How does a binder grip a surface made mostly of loops, where aromatic rings sit among charged and polar groups? It must cover the oily patches while replacing the hydrogen bonds to water that it disrupts. That was the problem for a nanobody directed at bacterial histidinol-phosphatase. All structures and outcomes here were computed, with each effect drawn from comparing predicted interfaces rather than from measurement.

The target: MIANYHTHTARCHHADGTDREYVEAAIAAGMTTLGFSDHTPQFYPNGFVSNMRMTPEEAPEYVRSIRELAREYQDKIRIYVGFEAEYWPRMFGKLWEYCRELGVDYLILGQHFYDGDNTLYFGSRLEEKEMLTLYVDRVLEALSTGCFSYVAHPDLPNFVGDPAWYSSEMRRLCEGAKKMNVPLEVNMLGFVGHRQYPCERFFKIAREVGNEIVLGCDAHTPKSLSDIESQNALLTFANRLGLSPLPEISLRAV

The starting nanobody: QVQLVESGGGSVQAGGSLRLSCAASGNLSSNSDLGWFRQAPGKEREGVAALMRAFYLPYYADSVKGRFTVSLDNAKNTVYLQMNSLKPEDTALYYCAASEDSYFNGTLSEDDMDYWGQGTQVTVSA

A model of the two together, with the target as the first chain:
């Protein structure tokens, strides 16, 4: 991989390594572009404190740390700073304004939870048709804002119901993303971790629709960025499905 | 085949501490939930603590909150239960369990678990 836009930091409490270690691992792997996209801070109305994301108070330091590294390593690698964001309609407006105030470069859409990270995880076993439809609706609504550079792990839902319903709804997602020119991610973390994503049934639909494809490390340790063997295995998986992943993408400004 | 192997059980006086370990092997998804259940003599098995591995989110039974801590060592694929301020009521056979799929509903239900260990005995004397 020469470009990766999906990289977490220790501020999410489930990743390790220093910001510098991620940059150095990317350089060692021959990457020319690295984007940081940790989980956003959030503004919960009820005083909830999340343990899977940085606080709003930590976010300025996150941006400063990455910008310093971007300057230090400017002759070796291009570094962007952004976020992986949930689209929760009631909370997104304030989050978007804060991301603009911070001056981040980009957002990627990572729709994990229904309405806050203390609610339904879409990657859990989903039997109800309505929950899959809700996921697709949320993704398409998010994309219609124009705020997101790509959809991270679009095949995250672990739907175990009617296969025809899966095909219908996920085709609707793929067609919407295609119409809006938003790439879909084949995710390395899930691939290495034997998760329900990336999955063949989804990317067969994406191939038929003709979606643009990006590879993403979803790195939670610097080693993921230097693991060329797993990166090549992910590319082989995508190629076997008839996908031609973009080597790099154009980011949508925040 | 997924296998779970518990260790770290034993006898301790009230107020003491123990650390249980559960090593997971086989093709368990990194996204599965891992948890601890216990069964006292003559009682039904009950949930103690669990970890949603996708985001390292712990859950605790009310009876153990503030005293027990669940954690994970990803490199060893091992979940731990640190048990502090132990009480005689904590005496039980402790089981490690894992789900095939991620399950997030805030409950510690054994019906959501697909794989079980043999159990390790914890005995807390007055």
């Amino acid at each position: 991989m020469i470009a990766n836009y999906h990289t977490h930091t220790a501020r999410c409490h489930h990743a390790d390594g220093t910001d510098r270690e991620y940059v150095e691992a990317a350089i060692a792997a021959g990457m020319t572009t690295l984007g940081f996209s940790d989980h956003t801070p959030q503004f919960y109305p009820n005083g909830f404190v999340s343990n899977m994301r940085m606080t709003p108070e930590e976010a300025p330091e996150y941006v400063r740390s990455i910008r310093e590294l971007a300057r230090e390593y400017q002759d070796k690698i291009r570094i962007y700073v952004g976020f992986e964001a949930e689209y929760w309609p009631r909370m997104f407006g304030k989050l978007w304004e804060y991301c603009r105030e911070l001056g981040v470069d980009y957002l990627i859409l990572g729709q994990h939870f229904y309405d806050g990270d203390n609610t339904l995880y879409f990657g859990s076993r989903l039997e109800e048709k309505e929950m899959l439809t809700l996921y697709v609706d949320r993704v398409l609504e998010a994309l219609s804002t124009g705020c997101f550079s790509y959809v991270a792990h679009p095949d995250l839902p672990n739907f175990v119901g009617d296969p025809a319903w899966y095909s219908s709804e996920m085709r609707r997602l793929c067609e919407g993303a295609k119409k809006m020119n938003v790439p879909l991610e084949v995710n390395m973390l899930g691939f290495v971790g034997h998760r329900q994503y990336p999955c063949e049934r989804f990317f067969k639909i994406a191939r038929e629709v003709g979606n643009e494809i990006v590879l993403g490390c979803d790195a939670h340790t610097p080693k993921s960025l230097s693991d060329i063997e797993s990166q090549n295995a992910l590319l082989t998986f995508a190629n076997r499905l008839g996908l031609s992943p973009l080597p790099e993408i154009s980011l949508r400004a925040v | 085949q997924v296998q779970l192997v518990e260790s770290g059980g034993g006898s301790v006086q009230a107020g003491g501490s123990l650390r249980l370990s559960c090593a997971a092997s086989g093709n368990l998804s990194s996204n599965s939930d891992l948890g601890w259940f216990r069964q006292a003599p003559g009682k039904e098995r009950e949930g103690v603590a669990a970890l949603m591995r996708a985001f390292y989110l712990p859950y605790y039974a009310d009876s153990v909150k503030g005293r027990f801590t669940v954690s994970l060592d990803n490199a060893k694929n091992t979940v731990y239960l640190q048990m502090n301020s132990l009480k005689p009521e904590d005496t039980a056979l402790y089981y490690c369990a894992a789900s095939e799929d991620s399950y997030f509903n805030g409950t510690l239900s054994e019906d959501d678990m697909d794989y079980w260990g043999q159990g390790t005995q914890v005995t807390v004397s007055a």

Residues are numbered sequentially along each chain, without an antibody numbering scheme.

## Positions 29 and 102

The first candidate changed the binder's S to D at position 29, in CDR1, and S to H at position 102, in CDR3. S29 had hydrogen-bonded to the backbone of target H194, while S102 lay against target Y121 and paired backbones with R125. The predicted outcome was a decline in binding. No reliable pose emerged, so the cause stayed unclear.

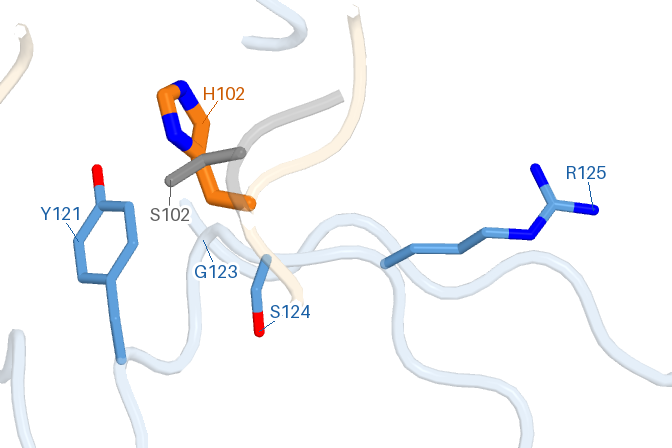
S to H at position 102, overlaid on the earlier pose near target Y121 and R125, with the old side chain gray, the new one orange and target residues blue. Only one of the repeated predictions is pictured each time, with dashes for its possible hydrogen bonds; the text counts only contacts that most of the models share.

## Positions 102 and 104

Next came S to Y at position 102 and F to V at position 104, where the ring had only grazed target Y121 and its neighbors. Placed in the running best, the pair shifted predicted binding unfavorably. The pose was again uncertain. Position 102 may have little room for a ring, though neither substitution there was tested alone.

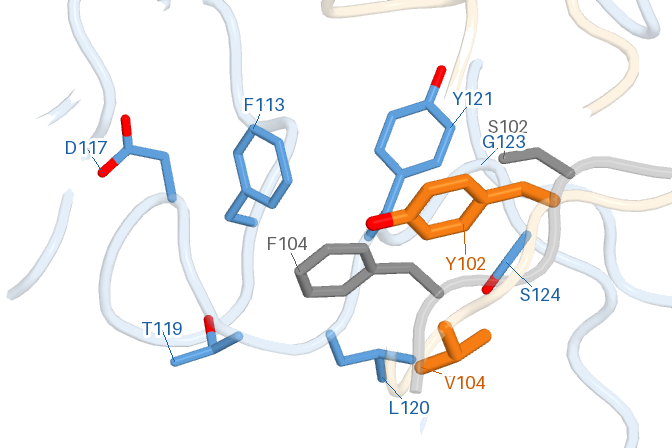
S to Y at position 102 and F to V at position 104, overlaid on the earlier pose near target L120, Y121 and S124.

## Positions 29 and 31

This candidate combined S to H at position 29 with N to V at position 31. N31 had rested on target R195 and hydrogen-bonded to Q196. Against the running best, predicted affinity fell sharply. No dependable pose was found, although valine's side chain could not have kept that hydrogen bond.

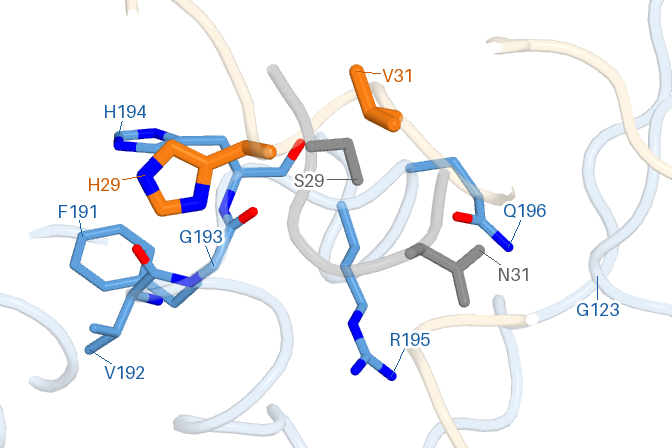
S to H at position 29 and N to V at position 31, overlaid on the earlier pose near target H194, R195 and Q196.

## Positions 29 and 54

S to D at position 29 returned, with A to D at position 54 in CDR2. The alanine had just brushed target H14, Y121 and R195. The computed outcome was a steep decline in binding. Without a trustworthy pose, the cost of burying new charges was only a possible explanation.

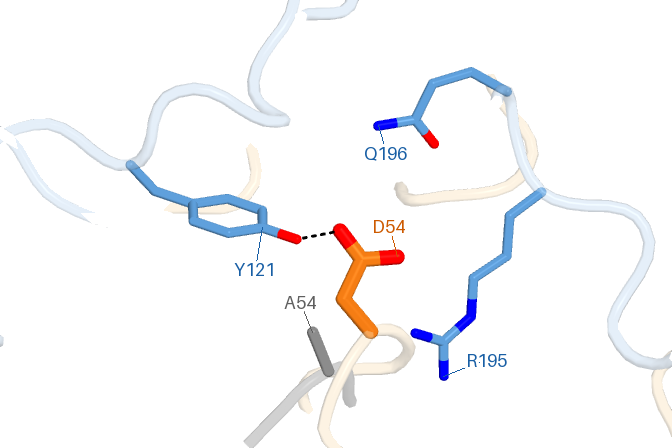
A to D at position 54, with target Y121, R195 and Q196.

## Positions 55 and 56

The mutations were F to R at position 55 and Y to T at position 56. Both rings had leaned on target H14, and F55 also on target M52, H112, F113 and Y121. Together they moved predicted binding unfavorably. R55 found no lasting partner, T56 only skimmed target N51, and binder M52 and S102 lost their packing on Y121. Polar replacements probably suited this ring-lined patch poorly.

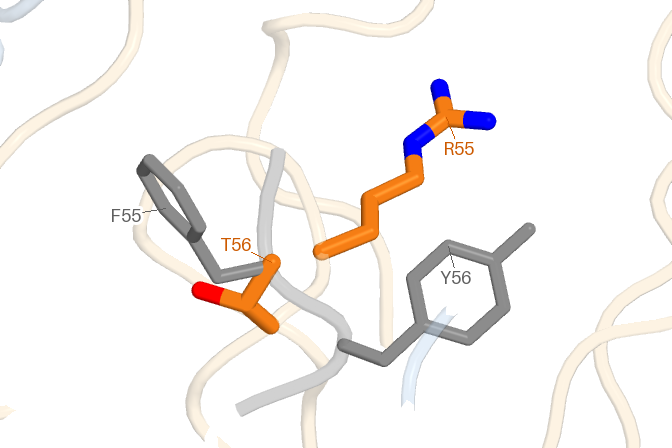
F to R at position 55 and Y to T at position 56, with the old binder overlaid on the new pose and no target residue near enough to draw.

## Position 58

Here the mutation was P to T at position 58, a CDR2 residue in glancing contact with target N51. Modelled affinity stayed near baseline. The threonine made no persistent contact, so little seemed gained or lost.

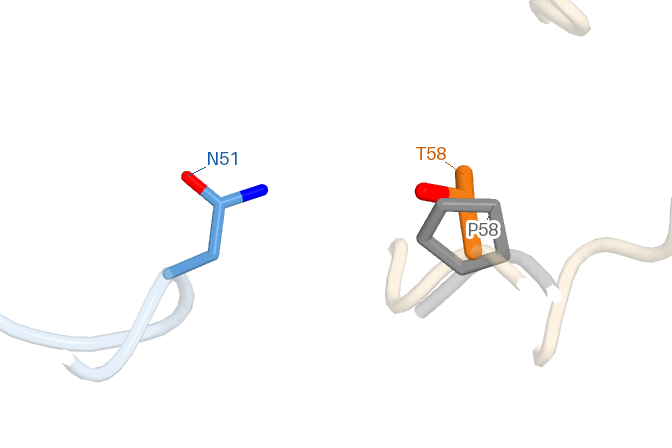
P to T at position 58, beside target N51.

## Positions 56 and 101

Y to K at position 56 came with D to E at position 101. Y56 had touched target H14, while D101 formed a salt bridge with target R125 and a hydrogen bond with N158. The predicted outcome was essentially no change. Both replacements kept those contacts, and binder L57 settled against target N51. Lysine's carbon chain could apparently stand in for the ring, and one acid for another.

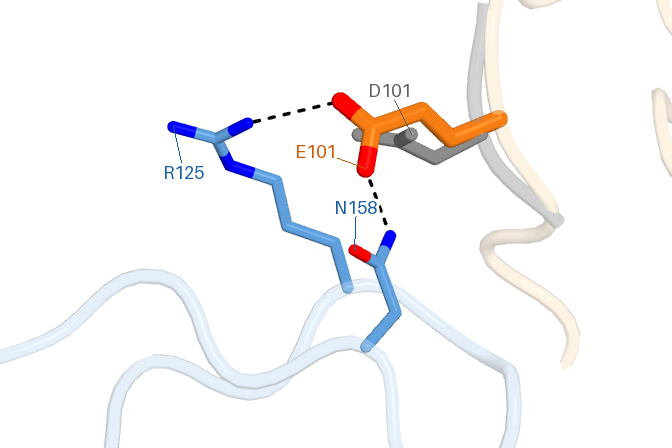
D to E at position 101, with target R125 and N158.

## Positions 55 and 57

This candidate carried F to V at position 55, in the aromatic patch, and L to H at position 57, which had lightly touched target N51, M52 and D117. The pair shifted predicted binding favorably and became the running best. V55 still packed on target F113 and Y121, H57 had no stable partner, and binder S102 lost its packing on Y121. The contacts did not explain the gain.

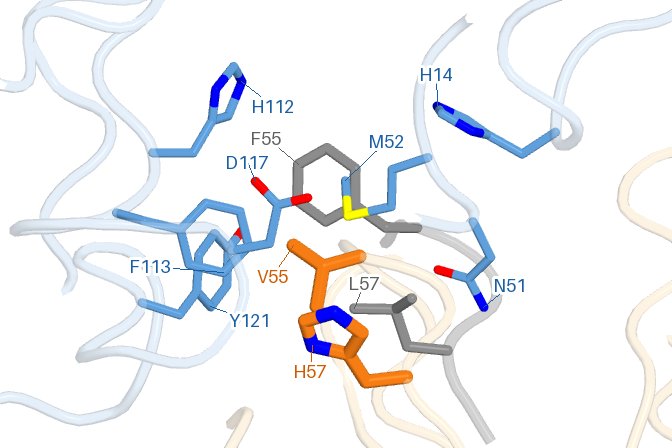
F to V at position 55 and L to H at position 57, with target M52, F113, D117 and Y121.

## Position 58 again

P to T at position 58 was tried in this new background, where the proline had no regular target contact. Computed affinity remained about level with the running best. The threonine likewise found no partner.

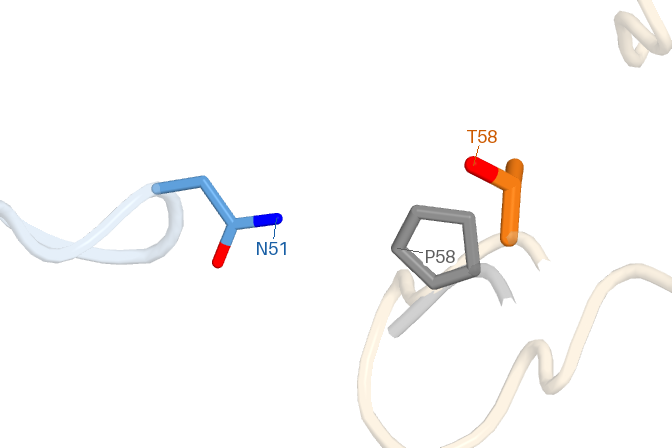
P to T at position 58, near target N51.

## Positions 52 and 105

The binder received M to L at position 52 in CDR2 and N to R at position 105 in CDR3. Its methionine had packed on target Y121, while the asparagine had no consistent contact. The predicted outcome was improved binding, and both mutations were carried forward.

L52 now touched target F113 as well as Y121. R105 lay along target L120 and M131, hydrogen-bonded to S124 and the R125 backbone, and formed a salt bridge with E128. Binder A54 and H57 gained hydrogen bonds to target R195 and D117, respectively, while CDR1 lost some contacts. Arginine's long stem and charged tip plausibly suited this mixed surface, though the pair shared the credit.

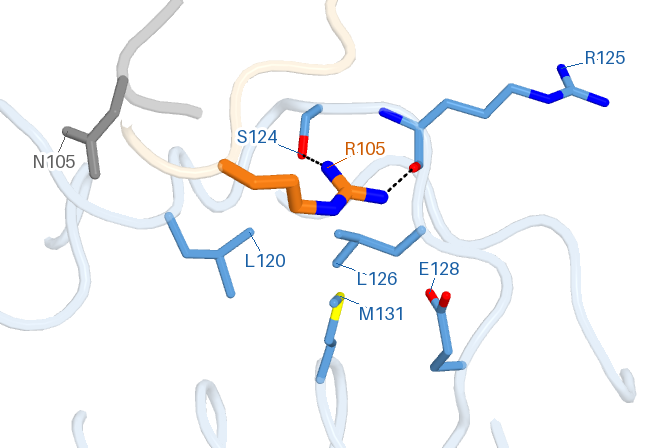
N to R at position 105, with the old binder overlaid on the new pose, beside target L120, S124, R125, E128 and M131.

## Position 105

R to S at position 105 then replaced the side chain that spanned target L120, S124 and E128. This shifted predicted binding unfavorably. Serine held no contact, and binder L52 and H57 slipped off target F113, although CDR1 gained contacts. The arginine's reach evidently mattered.

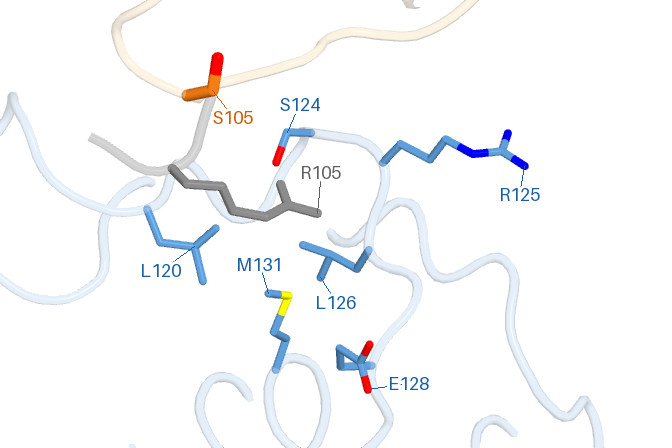
R to S at position 105, with target L120, S124, E128 and M131.

## Positions 54 and 57

A to D at position 54 was paired with H to M at position 57. A54 had packed on target Y121 and bonded to R195 through its backbone. H57 had rested on target M52, F113 and D117, hydrogen-bonding to N118 and the D117 backbone. Relative to the running best, modelled affinity dropped greatly.

D54 gained a salt bridge with R195 and a hydrogen bond to Y121, while M57 kept the packing but lost histidine's hydrogen bonds. Those losses, or the cost of stripping water from aspartate, may have outweighed the new bonds.

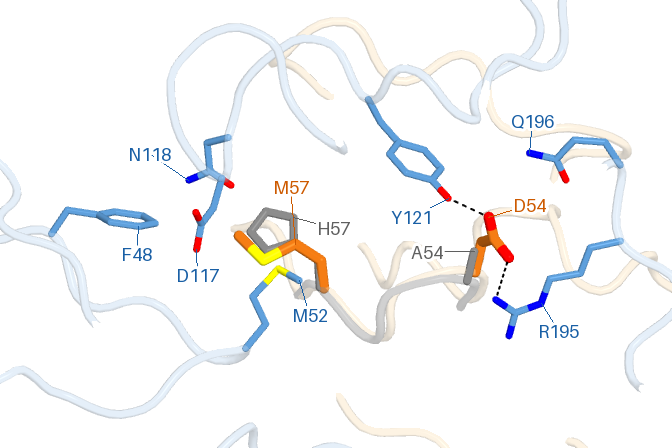
A to D at position 54 and H to M at position 57, with target D117, N118, Y121 and R195.

## Position 54

A to P at position 54 altered that same alanine beside target Y121 and R195, this time alone. The predicted outcome was a large decline in binding. No convincing pose remained. Proline may have distorted the loop, and together with the aspartate results it suggested a position with little tolerance.

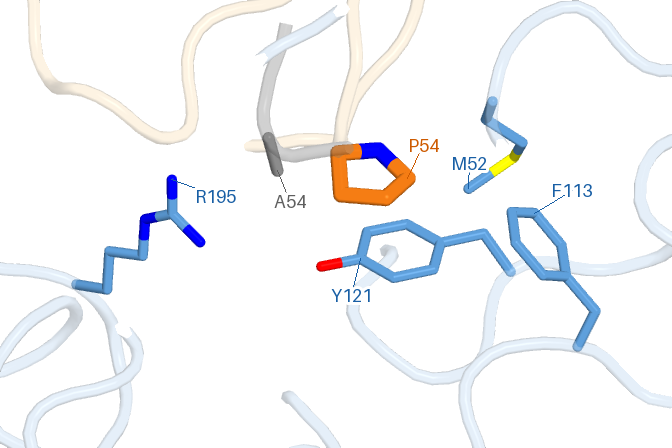
A to P at position 54, with target F113, Y121 and R195.

## Position 105 again

R to P at position 105 revisited the arginine lying across target L120 and M131. In the running best, it shifted computed binding very unfavorably. P105 made no sustained contact, and binder V55 and H57 lost packing on target Y121 and F113, respectively. Like serine, proline lacked the reach, and its rigidity may have added to the cost.

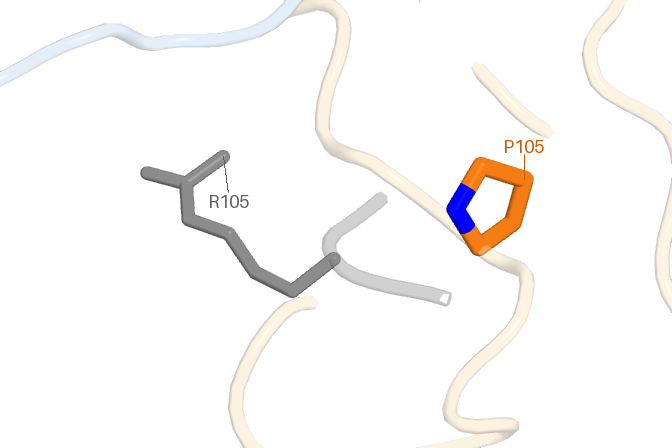
R to P at position 105, with the old binder overlaid on the new pose and no target residue within drawing range.

## Another look at position 58

P to T at position 58 came up once more, with the proline now packed against target N51. Predicted affinity rose, giving a new running best. T58 kept the packing and hydrogen-bonded to N51 through both backbone and side chain, as proline could not. The intervening mutations had probably brought this previously neutral position within reach.

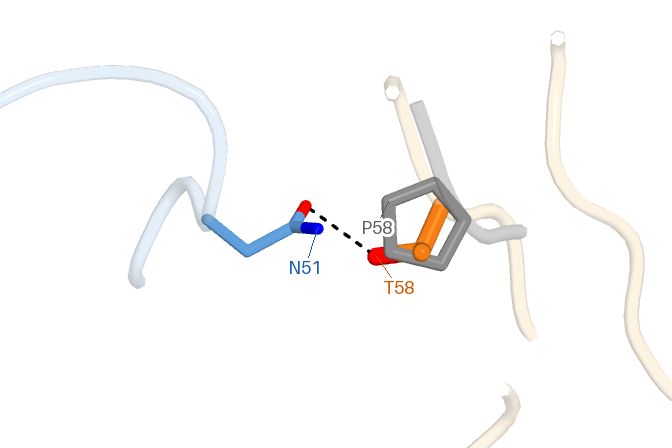
P to T at position 58, with target N51.

## Position 104

The mutation was F to L at position 104. By now F104 nestled against target F113, N118 and Y121 and paired backbones with Y121. The predicted outcome was a severe decline in binding. Leucine touched only L120 and Y121 and lost the backbone bond, while binder L52 lost its packing too. The broad ring likely held this aromatic cluster together.

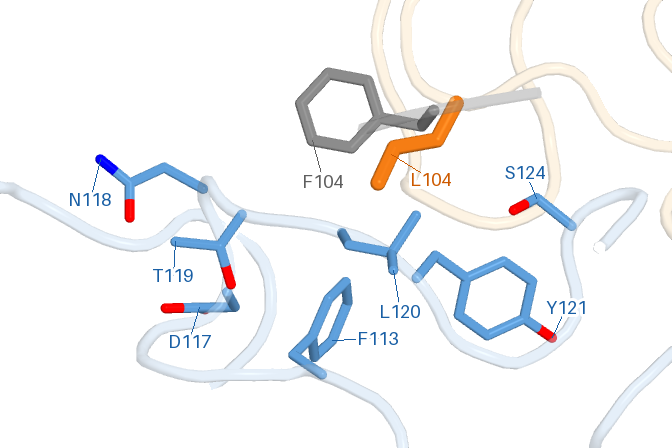
F to L at position 104, with target F113, N118, L120 and Y121.

## What the target wants

The overall best design carried L52, V55, H57, T58 and R105. Its interface was predicted with confidence, and its computed binding was far better than the start's.

Its sequence: QVQLVESGGGSVQAGGSLRLSCAASGNLSSNSDLGWFRQAPGKEREGVAALLRAVYHTYYADSVKGRFTVSLDNAKNTVYLQMNSLKPEDTALYYCAASEDSYFRGTLSEDDMDYWGQGTQVTVSA

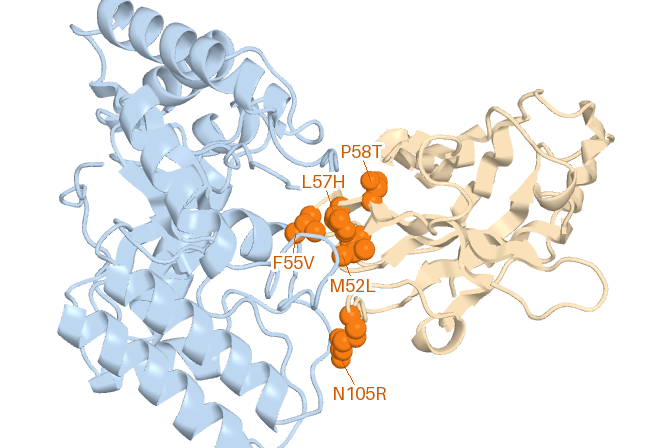
The final complex, with the target pale blue, the binder pale orange and the side chains that differ from the start as orange spheres.

The predictions favored covering target F113 and Y121 with nonpolar side chains: L52, V55, a small A54 and an aromatic F104. Around that core, they favored polar groups with partners in reach, namely H57 at target D117 and N118, T58 at N51, and S30 and N31 near R195 and Q196. Position 105 called for arginine's length and hydrogen bonding across target L120, M131, S124 and R125, although its E128 salt bridge was absent from the final model.

The clearest things to avoid were proline at 54, serine or proline at 105, and leucine at 104. Paired mutations also argued, less firmly, against replacing S29, putting a ring at 102, or adding charge at 54 or 55.